Side-chain changes in a nanobody against 4a-hydroxytetrahydrobiopterin dehydratase

The target, a eukaryotic 4a-hydroxytetrahydrobiopterin dehydratase: CGRDTPLLPADVVAARLPFLPDWALSDDGKAISRSFVAKNWGAAMAFINAASEVCEDEGHHPDLHLTNWRDVRVVLSTHAVGGLTLPDLVLAAKLDTVEVE

The starting nanobody: QVQLVESGGGSAQPGGSLRLSCAVSGSSSSVVILGWFRQAPGKQRELVARIIRTNGRINYADSVKGRFTISRDNGWNTVYLQSNSLKPEDSAVYYCNVMEAPRGKSDMYFYWGQGTQVTVSS

Folding the sequences together gives this model.
């Protein structure tokens, strides 16, 4: 995602979020996040490793948080422009295809 | 280009059932999410159910949980919505939709059918 990637208007984001029901918009509207509790440590790590492959293929990377040994949180935002861009939503949709146990 | 044709709509009595079908043609491996939305007069289009192609994960709107079931054939050429325990509030035009997210591109494409009417008598 380059510095020429435009910020998505708030109404465009709102119109597309229903297609991403596991993802929540941040209070400031600048990020989306998805959280889940994996079955165990191994399942959390399996998700993170598979998600890493998707992110590398897309050339776009979220913040990934693994806490409490199996609590996973994924946060997408485009730091270069200070908010949400189309690549954030595309990656969210593609990350929805990664298995979670 | 993906094309979607809904069928199976019609009239039902409260407590009845309808099975909606969506024929999907022209799709590719870039299809990620398939689902059903509905729109009642004067209301915004709302998600009813979606299914993720690669792993089968399903989400339902709270208003239909336990009553509606999304499914598909093995080839993803048809997506179904089994709509049980119908209520007058379920009356709406039901739309099949598909989202494509092509590999290596930062684009999303949304395809919609023309819709099929479901009317549940009061």
């Amino acid at each position: 995602c380059g510095r020429d990637t435009p910020l998505l208007p708030a109404d465009v984001v709102a119109a597309r979020l229903p297609f991403l029901p596991d993802w929540a918009l941040s209070d400031d509207g600048k990020a989306i996040s998805r959280s889940f509790v994996a079955k165990n440590w191994g399942a959390a790590m399996a998700f993170i490793n598979a998600a890493s492959e998707v992110c590398e293929d897309e050339g776009h990377h979220p913040d990934l948080h693994l806490t409490n040994w199996r609590d996973v949180r994924v946060v997408l935002s485009t730091h270069a422009v200070g908010g949400l861009t189309l690549p954030d939503l595309v990656l969210a949709a593609k990350l929805d295809t990664v298995e979670v146990e | 280009q993906v094309q979607l044709v809904e069928s199976g709509g019609g009239s039902a009595q409260p407590g009845g059932s309808l099975r909606l079908s969506c024929a999907v043609s022209g799709s590719s491996s870039s299809v990620v999410i398939l689902g059903w939305f509905r729109q009642a007069p004067g209301k915004q289009r709302e998600l009813v159910a979606r299914i993720i192609r690669t792993n089968g994960r399903i989400n339902y709107a709270d208003s239909v949980k336990g009553r509606f079931t999304i499914s598909r054939d093995n080839g993803w050429n048809t997506v179904y919505l089994q709509s049980n325990s119908l209520k007058p509030e379920d009356s709406a035009v039901y739309y099949c939709n598909v989202m494509e997210a092509p590999r290596g591109k930062s684009d999303m494409y949304f395809y919609w059918g023309q819709g099929t009417q479901v009317t549940v008598s009061s």

The site was largely helical. It included a nonpolar patch around target P18 and F19, a helix running from L86 to T97, and acidic residues such as D22, D57 and D96. The nanobody met it with CDR2, CDR3 and part of its framework. Residues are numbered sequentially along each chain, not by an antibody scheme.

All structures and changes in binding described here were computed, not measured. Each mutant was made from the best design so far, called the template, and compared with it.

The first mutant was K105E, in CDR3, where the lysine had grazed target E58, V90 and K94. Binding was predicted to be unchanged. The glutamate made a hydrogen bond to target K94 through its own backbone, which may explain why the side chain's charge mattered little. The starting design remained the template.

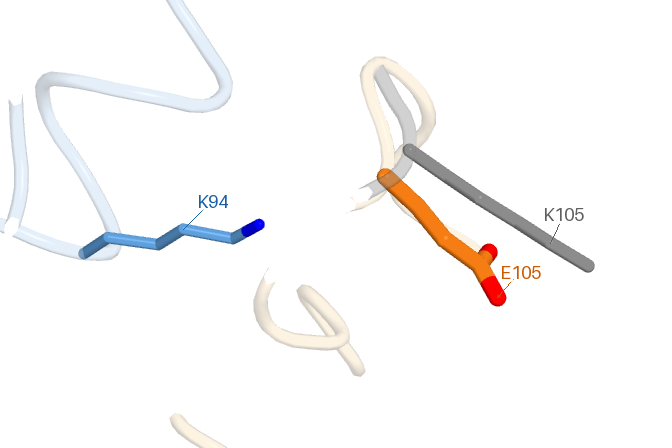
K105E beside target K94, with the old side chain in gray, the new one in orange and the target in blue. Only one of the repeated predictions is pictured each time, with dashes for its possible hydrogen bonds; the text follows the consensus of the predictions, so the two can differ.

In CDR2, R57D replaced an arginine that formed salt bridges with target D22 and D96 while lying near the like charge of target R34. We would expect this variant to bind far more weakly than the template, and it was dropped. The mutant could not be placed reliably on the target. A carboxylate facing these aspartates was probably repelled.

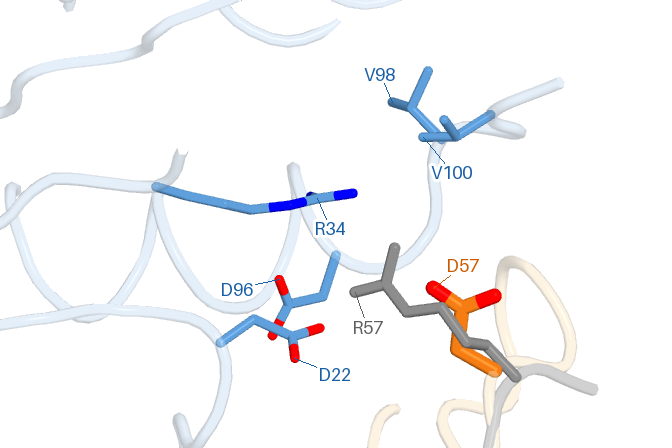
R57D laid onto the template's pose, with target D22, R34, D96, V98 and V100.

N59K changed a CDR2 asparagine that rested against target P21 and hydrogen-bonded to D22. The predicted effect was a decrease in binding, so N59 stayed. No dependable bound arrangement emerged. Although lysine complements an aspartate in charge, the spot may have needed the shorter reach and hydrogen-bonding geometry of the amide.

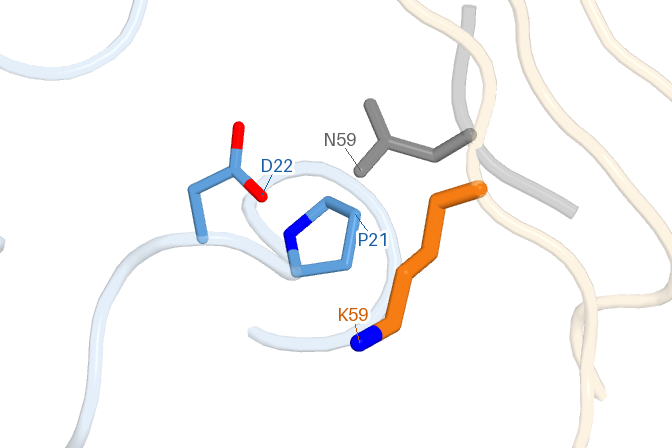
N59K with target P21 and D22.

D107L removed a CDR3 aspartate that only brushed target L86 and V90. Once it was made, the modelled interaction was preserved, and the template stood. The leucine skimmed target V90 and K94, while binder T54 lost its packing against T97 and binder N55 its bond to the backbone of D96. The added nonpolar surface was apparently too little buried to help.

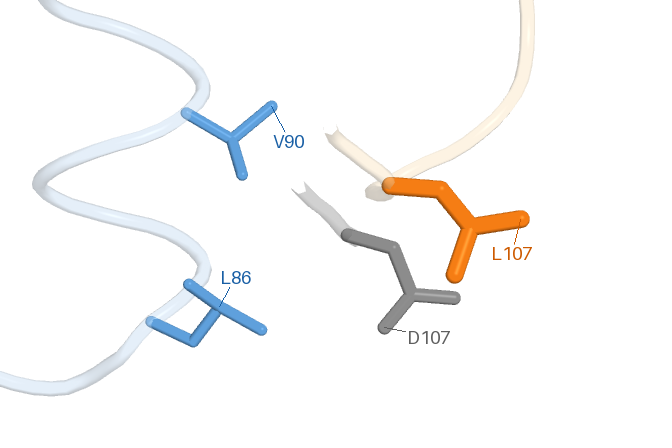
D107L with target L86 and V90.

Next came M99L, at a CDR3 methionine that lay against target A93. Predicted binding held steady, and the change was not adopted. Leucine reached A93 only marginally, suggesting that close packing there by this residue contributed little.

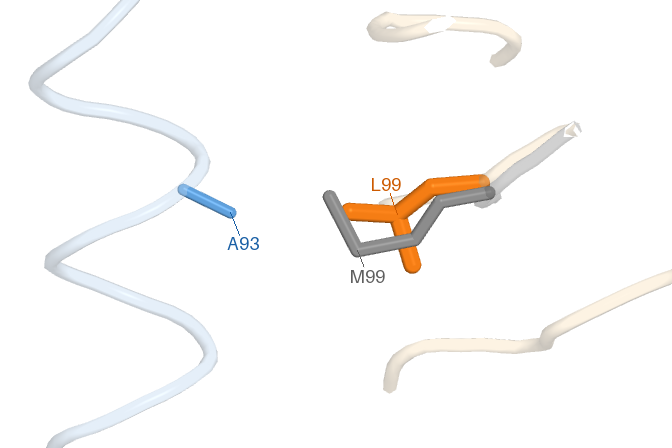
M99L with target A93.

F110L altered a CDR3 phenylalanine that sat against target R16 and F19. Checked in silico, it looked like a wash, and F110 was retained. Leucine kept both contacts and binder M99 gained one with F19, although binder N55 lost its bond to the backbone of D96. A smaller nonpolar group could evidently stand in for the ring.

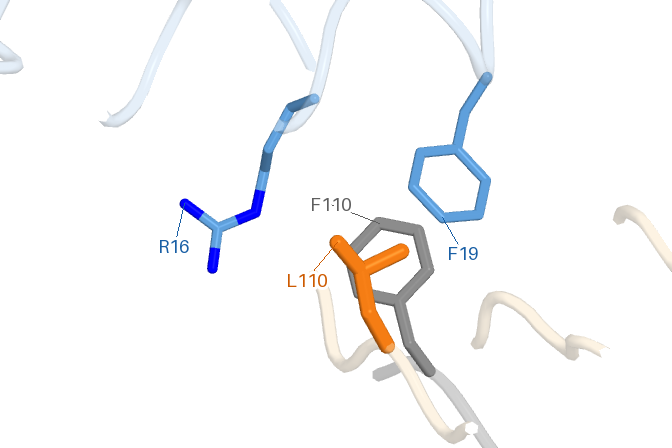
F110L with target R16 and F19.

R57N returned to the arginine paired with target D22 and D96. The prediction was for unchanged binding, which left the template in place. Asparagine made no lasting contact with the target, so the salt bridges appeared dispensable. Since asparagine and aspartate are nearly the same size, the loss with R57D probably came from adding a negative charge more than from removing the arginine.

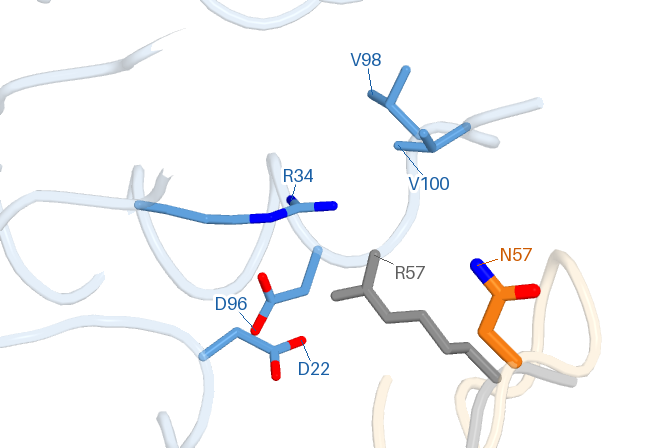
R57N with target D22, R34, D96, V98 and V100.

G104R put a long side chain on a CDR3 glycine that had lain at the fringe of target D57, E58 and K94. Binding was expected to be on par with the template's, and the glycine stayed. The arginine did form a salt bridge with target D57. Exposed ion pairs often gain little over the separate charges in water, which may have been the case here.

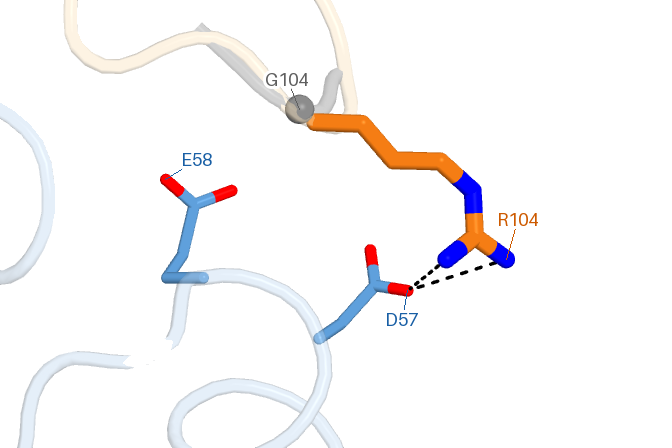
G104R with target D57 and E58.

P102I replaced a CDR3 proline whose backbone hydrogen-bonded to target K94. Computed binding decreased, and the change was discarded. The mutant's position on the target was uncertain. Isoleucine offers the same backbone carbonyl, so the proline's likely contribution was its ring, which restricts the backbone and may have held the loop in shape.

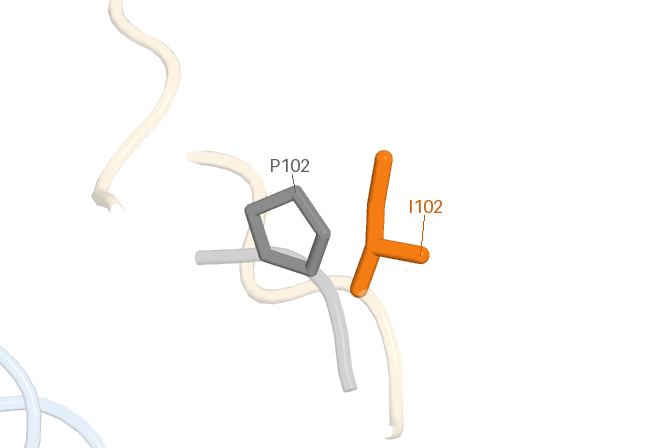
Close-up of P102I, with no target residue near enough to be drawn.

R50E reversed the charge of a CDR2 arginine that leaned on target P21 and formed salt bridges with D22 and D96. With this change the predicted interaction was severely undermined, so R50 was kept. No trustworthy complex was obtained. As at binder position 57, repulsion from the aspartates was a likely cause, though this mutant could not separate that from the loss of the arginine's own contacts.

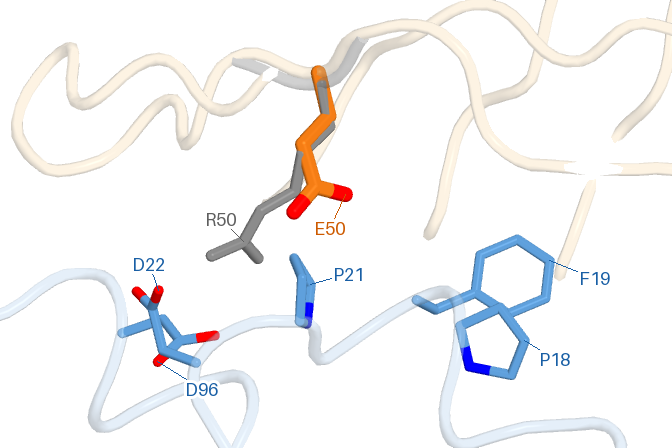
R50E laid onto the template's pose, with target P18, F19, P21, D22 and D96.

R53P changed a CDR2 arginine that had no consistent contact with the target. Predicted binding improved greatly, and this mutant became the template. The proline made no steady contact either, but the interface shifted around it. Binder V32 gained packing against target A93 and binder D107 against L86, while binder T54, S106 and M108 lost theirs against target T97, P87 and L86, respectively. These exchanges did not explain so large a gain. Proline may have stiffened CDR2 in a shape suited to the site.

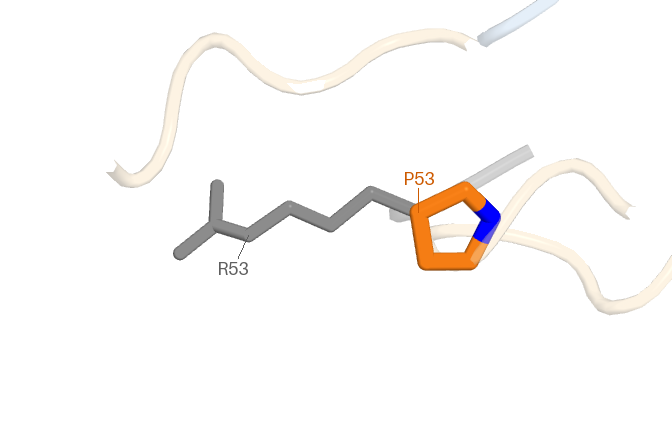
Close-up of R53P, with no target residue near enough to be drawn.

On the new template, V32H replaced a CDR1 valine nestled against target A93 and T97. In silico it looked neither better nor worse, and it was not carried forward. Histidine held no steady contact, while binder M99 picked up packing against A93, perhaps making up for the valine.

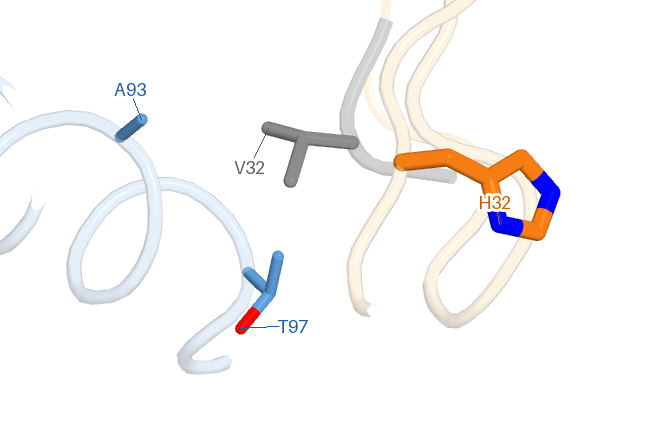
V32H with target A93 and T97.

S106T added a methyl group to a CDR3 serine in glancing contact with target E58, L86 and V90. Binding was predicted to be unchanged, and the serine stayed. Threonine also just brushed L86 and V90, so the extra carbon probably found little to bury itself against.

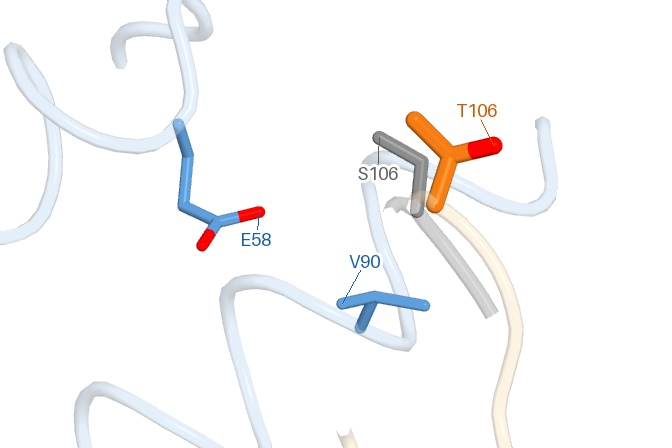
S106T with target E58 and V90.

R103I removed a CDR3 arginine that formed a salt bridge with target D57. We would expect binding comparable to the template's, and the change was set aside. Isoleucine only grazed target K94. Binder S106 and M108 regained their packing against target P87 and L86, while binder D107 lost its contact with L86. Together with G104R, this suggested that pairing with target D57 was worth little.

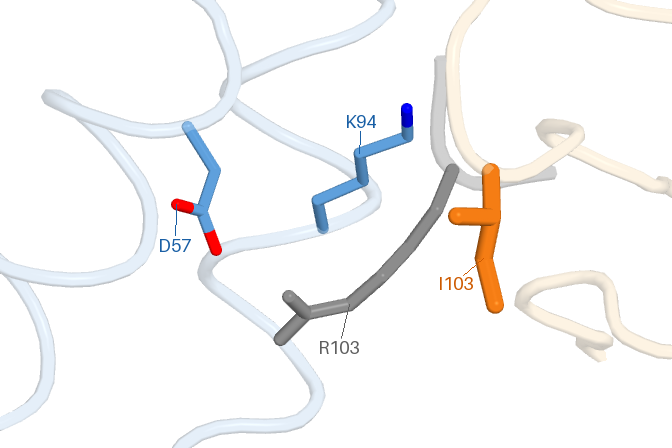
R103I with target D57 and K94.

F110Q placed an amide where the phenylalanine lay against target R16 and F19. The predicted change in binding was a large decrease, and F110 was retained. Glutamine still met F19 but no longer R16. Binder M99 gained contact with F19, but framework F37 lost target P18 and binder D107 lost L86. Since leucine had been tolerated on the earlier template, the position seemed to need nonpolar character more than an aromatic ring.

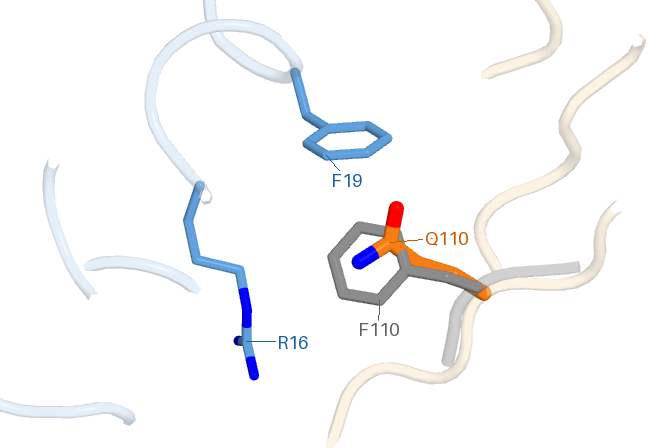
F110Q with target R16 and F19.

K105Y revisited the lysine at the edge of target E58, V90 and K94. With tyrosine in place, the modelled interaction was preserved, and the template stood. The new residue touched the same neighbors just as lightly. Positive, negative and aromatic side chains had fared alike here, as one would expect of a position mostly facing solvent.

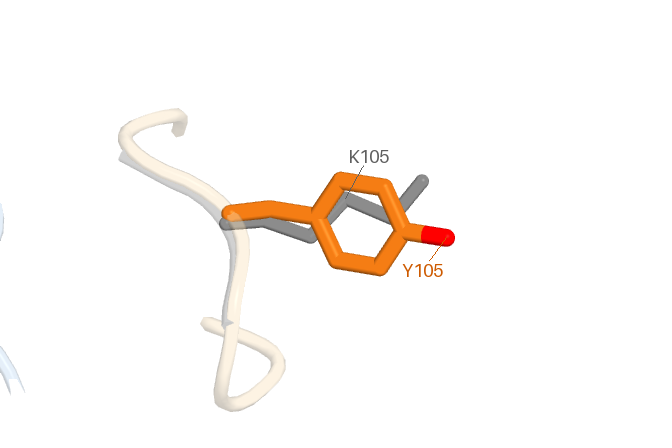
Close-up of K105Y, with no target residue near enough to be drawn.

N55Y enlarged a CDR2 asparagine that hydrogen-bonded to the backbone of target D96. Computed binding improved, and the change joined R53P in the template. Tyrosine kept a bond to that backbone and also lay along target T97, V98 and E99. Binder M99 gained contact with target F19, and binder M108 with A93. Binder I52 lost T97, and binder R57 lost both a bond to the D96 backbone and its unfavorable closeness to target R34. The gain plausibly came from the ring covering more surface without giving up the position's polar link.

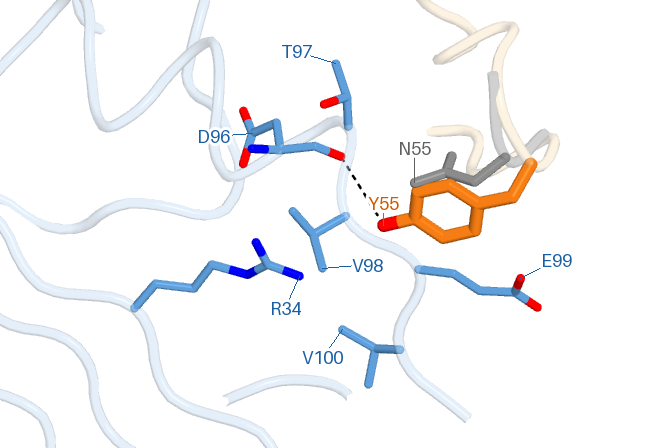
N55Y with target R34, D96, T97, V98, E99 and V100.

I33Q exchanged a CDR1 isoleucine that pressed against target F19. Checked in silico, it looked like an upgrade, and it entered the template alongside R53P/N55Y. Glutamine hydrogen-bonded to the backbone of F19, and predicted binding improved even though binder R57 again sat near target R34. The amide probably satisfied a backbone group that isoleucine could not. The same kind of side chain had been costly at binder position 110, also beside F19, where it made no such bond.

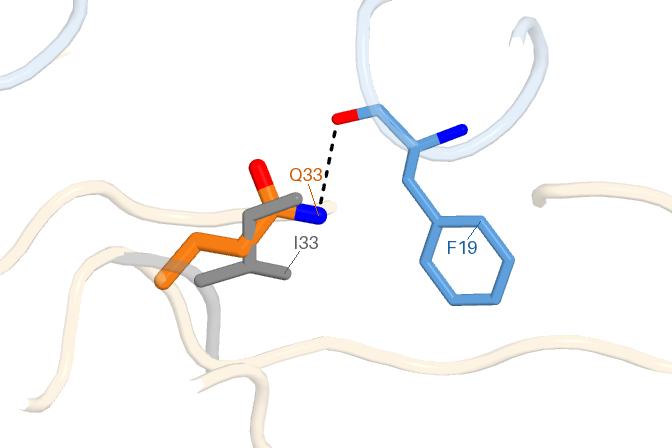
I33Q with target F19.

M99L was then tried on this template, in which the methionine lay against target F19. Predicted binding held, and the methionine stayed. Leucine touched target F19 and A93 only lightly. Its tolerance in both settings suggested that a snug fit at this position was not essential.

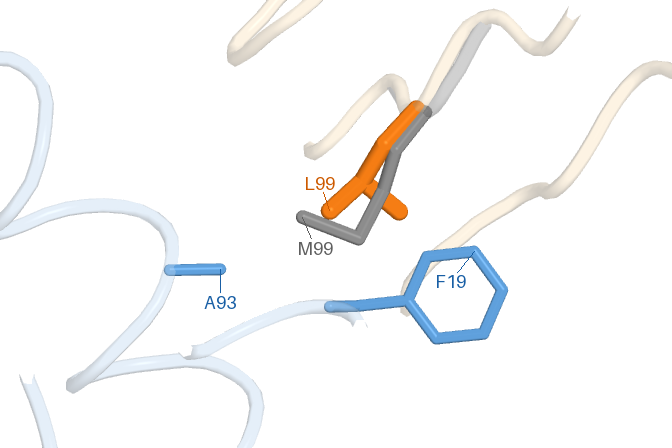
M99L with target F19 and A93.

The best design overall was I33Q/R53P/N55Y. It had a confidently modelled interface and was predicted to bind far better than the starting nanobody.

Its sequence: QVQLVESGGGSAQPGGSLRLSCAVSGSSSSVVQLGWFRQAPGKQRELVARIIPTYGRINYADSVKGRFTISRDNGWNTVYLQSNSLKPEDSAVYYCNVMEAPRGKSDMYFYWGQGTQVTVSS

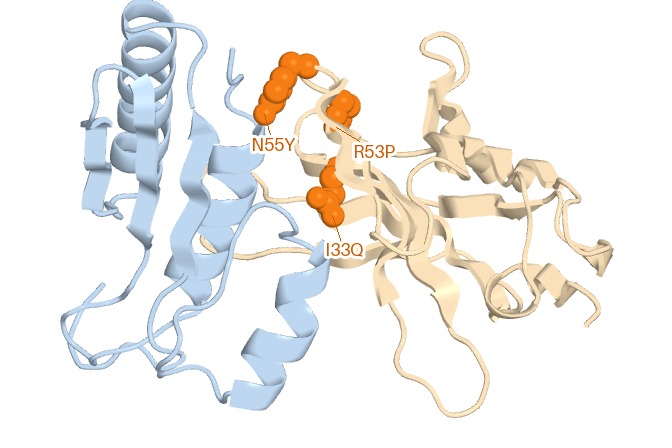
The final complex, with the target in pale blue, the binder in pale orange and the side chains that differ from the start as orange spheres.

Taken together, the predictions favored nonpolar cover for target F19 and its neighbors. Binder position 110 accepted phenylalanine or leucine but not glutamine, and framework F37 and W112, which were never varied, completed that cover. They also favored side chains that reached the target's backbone: glutamine at binder position 33 for F19, and tyrosine at 55, bonding to D96 and V98 while lying along T97 to E99. Proline was preferred at binder positions 53 and 102, probably for loop shape.

Around target P21, D22 and D96, the predictions favored arginine at binder position 50, asparagine at 59, and either arginine or asparagine at 57. Binder positions 32, 99 and 103 to 107 tolerated the changes tried, and a salt bridge to target D57 brought no evident benefit. The changes to avoid were the loss of binder P102, lysine at 59 and, above all, a polar residue like glutamine at 110 or a negative charge at 50 or 57.